# A minibinder for phosphatidylethanolamine-binding protein

The target is a phosphatidylethanolamine-binding protein from Alphaproteobacteria.

Target sequence: MREPQPGRSRPWLSRSKLDGEKIPPRYSRDGGNVSPPLEWTDAPQGTESFVLAVEDPDAPSGMFRHWAVYDIDAQRNFLPEGTTAGAKTESLGHGVNDFGNPHYDGPQPPPGHGLHHYHFRLLAVDVETLRLDEKAAVEDVLKQAAPHVVGEAELVGTFERA

Starting binder: MSEEERARREAIEAIRSGDPDAMRLLYEVLRDFIDELPPEKYPEKKEHMREILERFGAKNVGKAYYIIFTLYPEFYDEFLEIFAREYARLR

Structure prediction before any mutation:
Amino acid sequence: MREPQPGRSRPWLSRSKLDGEKIPPRYSRDGGNVSPPLEWTDAPQGTESFVLAVEDPDAPSGMFRHWAVYDIDAQRNFLPEGTTAGAKTESLGHGVNDFGNPHYDGPQPPPGHGLHHYHFRLLAVDVETLRLDEKAAVEDVLKQAAPHVVGEAELVGTFERA
Amino acid sequence: MSEEERARREAIEAIRSGDPDAMRLLYEVLRDFIDELPPEKYPEKKEHMREILERFGAKNVGKAYYIIFTLYPEFYDEFLEIFAREYARLR
Repeated sequence: MREPQPGRSRPWLSRSKLDGEKIPPRYSRDGGNVSPPLEWTDAPQGTESFVLAVEDPDAPSGMFRHWAVYDIDAQRNFLPEGTTAGAKTESLGHGVNDFGNPHYDGPQPPPGHGLHHYHFRLLAVDVETLRLDEKAAVEDVLKQAAPHVVGEAELVGTFERA
Repeated sequence: MSEEERARREAIEAIRSGDPDAMRLLYEVLRDFIDELPPEKYPEKKEHMREILERFGAKNVGKAYYIIFTLYPEFYDEFLEIFAREYARLR
């Protein structure tokens, strides 16, 4: 795990308007249910691929996992809006999220549960592929990635259902 | 605030916090709620809710609750009224 140095910034996962802001309805489950665009710079030396995951720690019974995409090419510095499972042109893997789907499912907490925080975590890993089964859950993606992580970045969006 | 509104708010907070007594009760009330849904009105939704609850079981009922009322919020007010009443009786 890397810690920032005093007086130094390491912002390498950035979609400038999402961090700390409410997630637009387009990216919520009941709205558009499409993944938001994400971009990054300054990947750590030794990066051979990326993993992006979306998790909600505010859900009952702990972490609720909305998305993981893995084996993102080390030369990429973005994911477009609406990244999909098994896209033929991208060779991306998707973990099975807690809804049971191998794709992004957006925020939609139960009514009355207040503001939830959705962590978009970008992991730079030192292997080209995680060699996961196509049925691997998001939790399994993160466990497989963990010993290979050479860098990590995060942004946090919020969403509330009245 | 009415007593009803207070009970509702306390029930939501207990679920949000993962209170062990609330989570155990959540499983029981959710199971019974699904079982009592009229199958002639909601055949597909009832079966889908049952499948979700079975997938997660009592151990992970918080995830089942989250998914069910994300997908089917039209049942949430009725469910929460029942749960809040039962939870208040535990205290």

All structures and binding outcomes here are computed predictions, not measurements.

## The central helix and the target's loops

How does a binder with Tyr65Phe and Thr70Asp compare with the starting design, the first baseline? It is predicted to bind far more weakly. Both positions lie on helix 4, where Tyr65 hydrogen-bonds to target His113 and Thr70 rests against target Phe99 and Gln108. The variant cannot be placed reliably, so its contacts are unknown. Losing a hydroxyl at 65 or putting a charge beside the target's aromatic ring could each be costly.

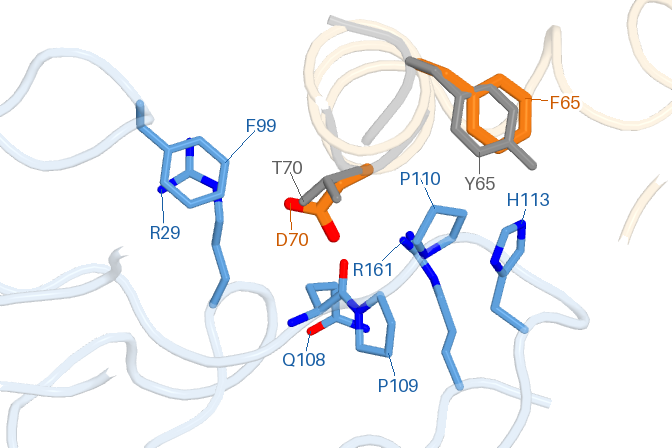
Tyr65Phe and Thr70Asp overlaid on the baseline pose, with old side chains gray, new ones orange, and target residues including Phe99, Gln108 and His113 blue. Each close-up shows one of several predicted models, with close polar atoms joined by dashes; the discussion ignores those that don't recur across predictions.

Could Gly62Leu and Tyr65Gln give the binder a tighter hold? No, the modelled hold is far looser. In the baseline, the backbone of binder Gly62 hydrogen-bonds to target Ser61, while binder Tyr65 lies against target Pro60, Pro110 and His113. No dependable complex emerges, but leucine may crowd a close approach, and glutamine offers the prolines no flat ring.

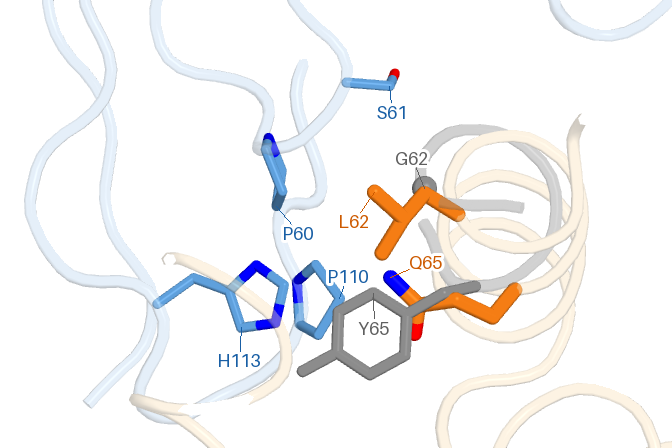
Gly62Leu and Tyr65Gln with target Pro60, Ser61, Pro110 and His113.

Do Met23Leu, Thr70Phe and Leu71Tyr strengthen binding? No, predicted binding gets much weaker. Binder Met23, on helix 2, only grazes target Pro60 and Ser61, as binder Leu71 does target Arg29. Phenylalanine cannot reproduce a side-chain hydrogen bond from position 70 to the backbone of target Gln108. That may matter, although the variant's placement is uncertain and no substitution is isolated.

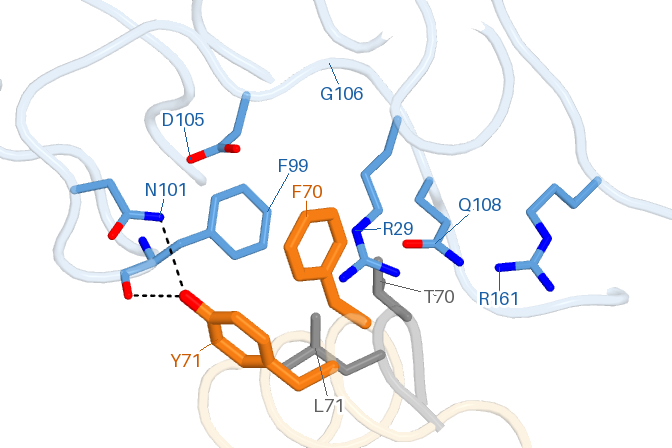
Thr70Phe and Leu71Tyr with target Arg29, Phe99 and Gln108.

## Around target Phe64 and Asp98

Does the variant with Ile15Leu, Arg55Phe and Lys63His outperform the baseline? No, it is predicted to underperform by a wide margin. Binder Ile15, on helix 1, touches target Pro60. Arg55, on helix 3, hydrogen-bonds to the target backbone at Asp98 and Phe99, and binder Lys63 forms a salt bridge with that aspartate. The new contacts are unresolved, but replacing long, positive side chains plausibly weakens this polar patch.

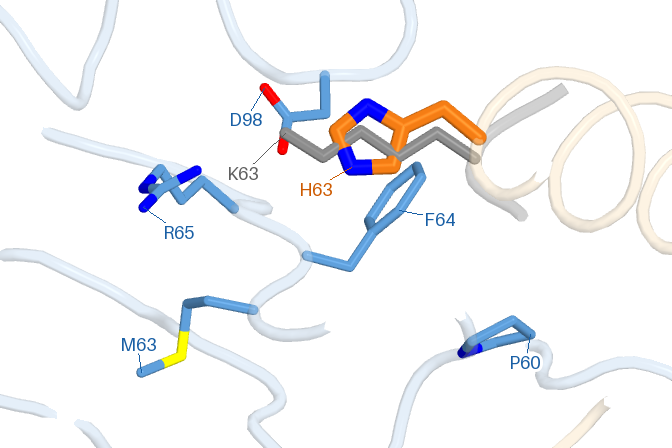
Lys63His with target Phe64, Arg65 and Asp98.

Would Arg16Thr, Lys63Asp and Phe69Leu make a stronger or a weaker candidate? Much weaker, the prediction suggests. Binder Arg16 hydrogen-bonds to the backbone of target His113, and the backbone of binder Phe69 bonds to target Arg161. With no trustworthy arrangement to inspect, one can only infer that threonine may be too short, or that aspartate may repel target Asp98.

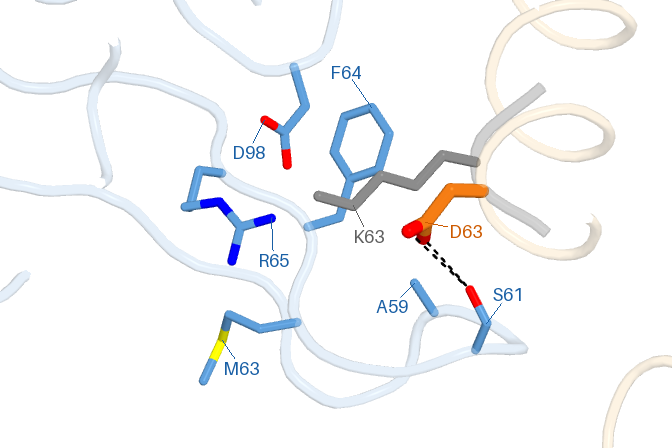
Lys63Asp with target Ser61, Phe64, Arg65 and Asp98.

Is the variant with Lys63Gly and Phe69Ala worse at binding than the baseline? Yes, it is computed to be worse. Glycine removes the side chain that lies along target Phe64 and Asp98, and it may also loosen helix 4. Alanine could in principle keep the backbone bond to target Arg161, but the variant's position is too uncertain to tell.

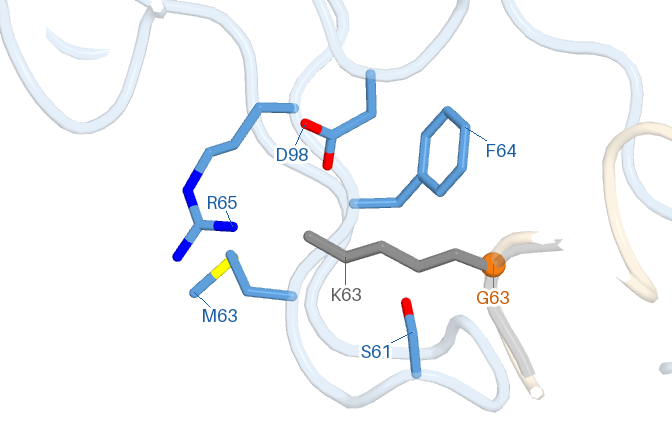
Lys63Gly with target Met63, Phe64 and Asp98.

## Around target Phe99 and Arg29

How does the variant with Ala14Glu and Thr70Tyr bind compared with the baseline? It is expected to bind more weakly. Binder Ala14, on helix 1, has no lasting target contact, whereas binder Thr70 sits against target Phe99 and Gln108. The model settles on no clear binding mode, and this trial cannot separate the added charge from the larger ring.

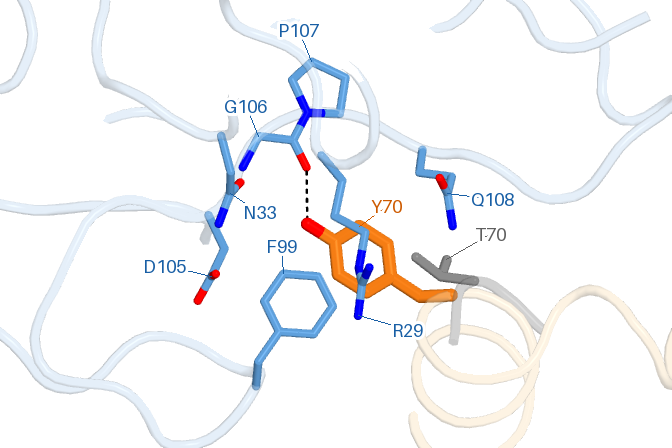
Thr70Tyr with target Arg29, Phe99, Asp105 and Gln108.

Could Arg55Val, Ile67Val and Leu71His tighten the hold? No, the predicted hold is much looser. Binder Ile67 makes nonpolar contact with target Phe64 and Phe99, while binder Leu71 just brushes target Arg29. Valine at 55 cannot supply arginine's hydrogen bonds to the target backbone. That is one possible cause, though no reliable complex is available to support it.

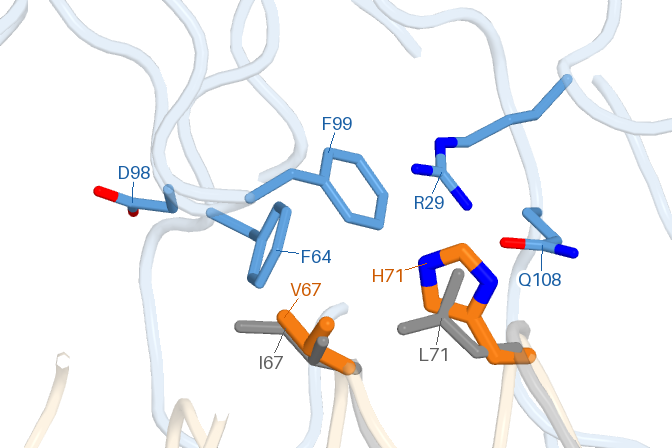
Ile67Val and Leu71His with target Arg29, Phe64 and Phe99.

Do Ile12Val, Lys59Glu and Thr70Tyr strengthen binding? Yes, predicted binding strengthens, and all three enter the baseline. Binder Val12 keeps isoleucine's contacts with target Gly112 and His113, and loop position 59 makes no steady contact before or after. Binder Tyr70 still touches target Phe99 and Gln108 but also reaches Arg29 and Asp105. Its hydroxyl bonds to the backbone of target Gly106, and its own backbone bonds to target Arg29 and Gln108.

This broader fit may outweigh the loss of the bonds from binder Arg55 and Lys63 to target Asp98. Yet Thr70Tyr loses when paired with Ala14Glu, so its companions matter and it cannot take sole credit.

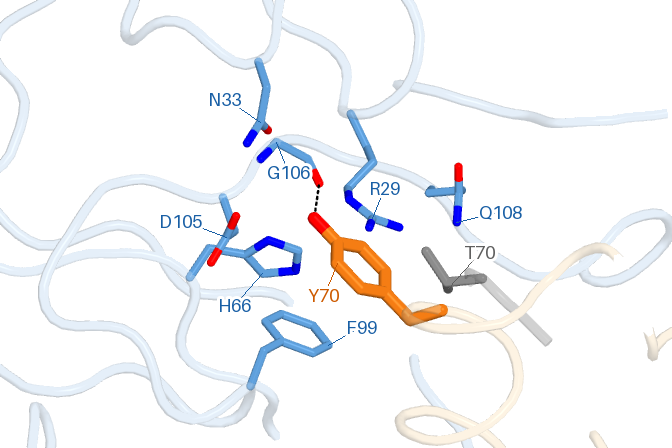
Thr70Tyr with target Arg29, Phe99, Asp105, Gly106 and Gln108.

## The binding face of helix 4 and its neighbors

Does the variant with Lys63Gln, Tyr66Met and Tyr70Trp outperform this baseline? No, it falls far short in the prediction. Binder Lys63 now lies against target Ser61 and Phe64. Binder Tyr66 hydrogen-bonds to target Asp56 in a pocket that includes target Phe64, Pro109, Pro110 and His116. The variant's contacts are unknown, but methionine lacks the ring and hydroxyl that appear to suit this pocket, and tryptophan lacks the hydroxyl that reaches target Gly106.

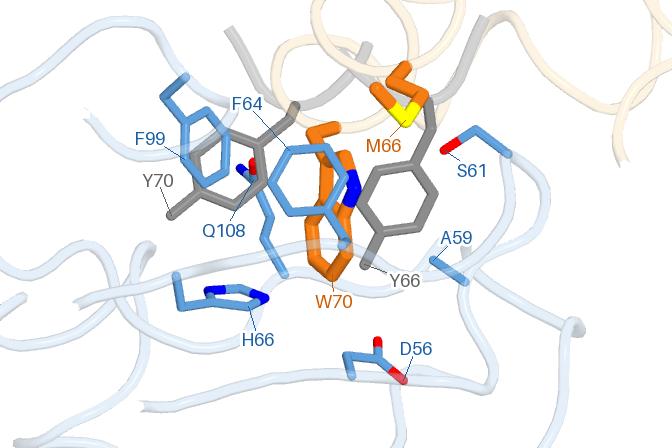
Tyr66Met and Tyr70Trp with target Asp56, Phe64, Phe99 and Gln108.

Would Met23Lys and Lys63His make a stronger or a weaker candidate? Far weaker, according to the model. Histidine may fit poorly where the flexible lysine runs past target Ser61 and Phe64. Binder Met23 hardly meets the target, but a charge there might disturb the binder's own fold. Without a well-defined complex, both ideas remain tentative.

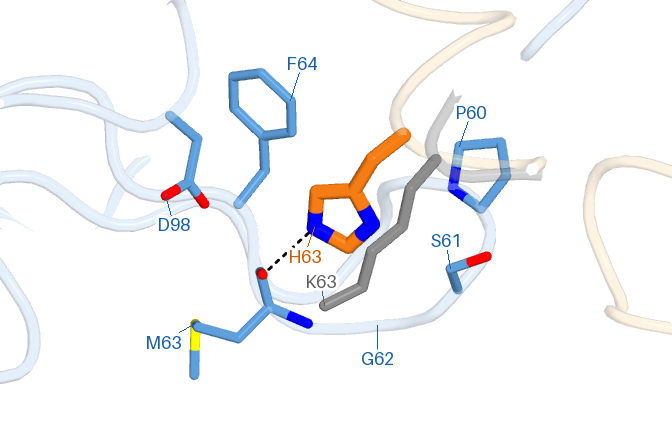
Lys63His with target Pro60, Ser61 and Phe64.

Is the variant with Gly62Ser, Tyr70Lys and Tyr76Asn worse at binding than the baseline? Yes, it is predicted to be far worse. Binder Gly62 only skims the target in this baseline, while Tyr76, on helix 5, covers target Pro110 and Pro111. The new arrangement is unclear, but losing aromatic surface at 70 and 76 probably hurts, and lysine may repel target Arg29.

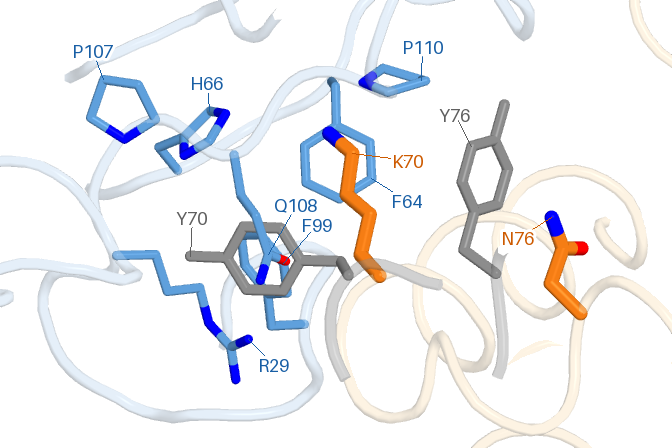
Tyr70Lys and Tyr76Asn with target Arg29, Phe99, Gln108 and Pro110.

How does the variant with Ile67Ala and Tyr87Leu bind compared with the baseline? It is predicted to bind far more tightly, and both substitutions are carried forward. Binder Ala67 touches target Phe64 and Phe99 as isoleucine does. Elsewhere, binder Arg55 regains its bond to the backbone of target Asp98, binder Phe56 meets that same residue, and binder Lys63 forms a backbone-to-backbone hydrogen bond with target Pro60. Binder Tyr66 loses contact with target Phe99, and binder Tyr70 loses its backbone bond to target Gln108.

A smaller side chain may let helix 4 settle closer. Position 87, on helix 5, has no steady target contact in either form, though an indirect contribution remains possible.

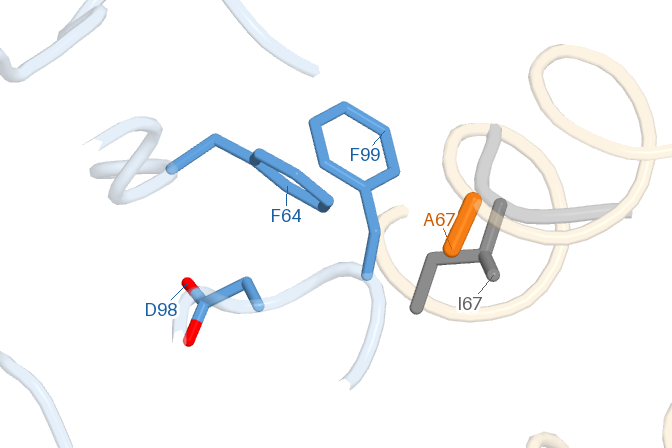
Ile67Ala with target Phe64, Asp98 and Phe99.

Could Gly62Phe, Ala67Trp and Tyr70Asn give a tighter hold? No, the computed hold is far looser. Binder Gly62 hydrogen-bonds through its backbone to target Ser61, and binder Ala67 fits against target Phe64 and Phe99. The variant has no convincing placement. Large rings at these close approaches may force the proteins apart, while asparagine is probably too short to reach target Gly106.

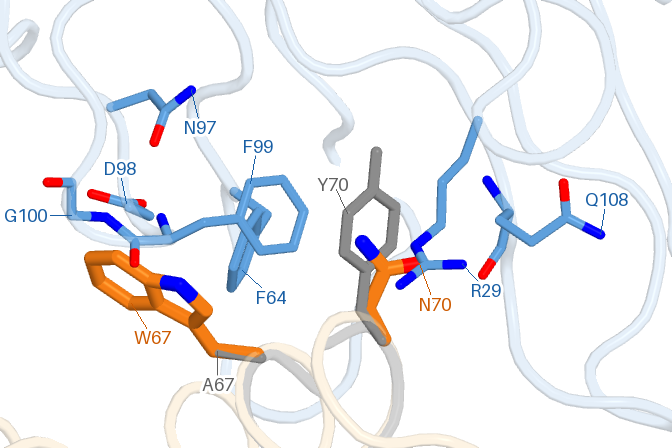
Ala67Trp and Tyr70Asn overlaid on the baseline pose, with target Arg29, Phe64, Phe99 and Gln108.

Do Arg55Tyr and Lys63Arg strengthen binding? No, predicted binding becomes much weaker. Binder Lys63 follows the target loop past Ser61, Gly62 and Phe64 and bonds to the backbone of target Met63. Arginine keeps the charge, but its broader tip may fit badly beside positive target Arg65. Tyrosine at 55 may also forfeit the bond to target Asp98. The complex is too uncertain to distinguish these explanations.

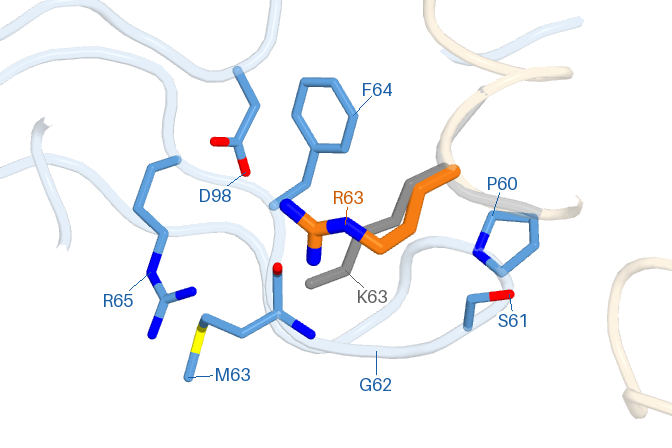
Lys63Arg overlaid on the baseline pose, with target Ser61, Met63, Phe64 and Arg65.

## The whole interface

The best design carries Ile12Val, Lys59Glu, Ile67Ala, Thr70Tyr and Tyr87Leu. Its interface is modelled with confidence, and it is predicted to bind far better than the starting design.

Final binder: MSEEERARREAVEAIRSGDPDAMRLLYEVLRDFIDELPPEKYPEKKEHMREILERFGAENVGKAYYAIFYLYPEFYDEFLEIFARELARLR

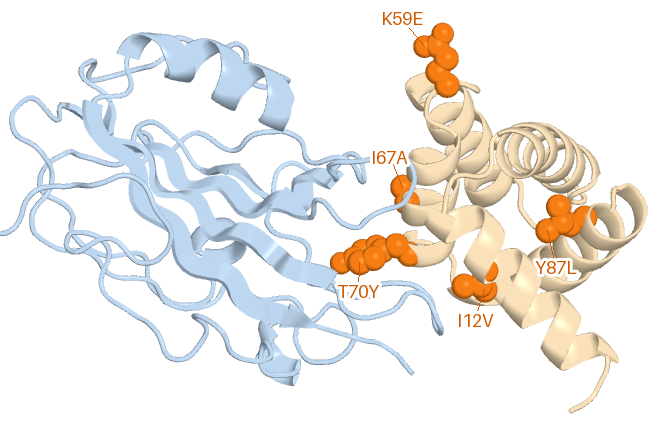
The final complex, with the target pale blue, the binder pale orange and side chains that differ from the start as orange spheres.

The predictions favor an interface carried by binder helix 4, with tyrosines that combine ring contact and hydrogen bonding. Tyr65 meets the target's Pro60, Pro110 and His113, Tyr66 reaches its Asp56 and His116, and Tyr70 spans its Arg29, Phe99 and Gly106. Among these rings, the favored binder has small residues, Gly62 and Ala67, and a flexible Lys63, whose fit along the target loop seems to matter more than a salt bridge.

At the edges, the favored design keeps binder Val12 and Arg16 at target His113, binder Ile15 at target Pro60, binder Arg55 and Phe56 at target Asp98, and binder Tyr76 over target Pro110 and Pro111.

The predictions discourage bulk at binder positions 62 and 67, removal of the interface tyrosines, and replacement of Arg55 or Lys63. Because every trial combines substitutions, these preferences are inferred from combinations and may not hold for each change alone.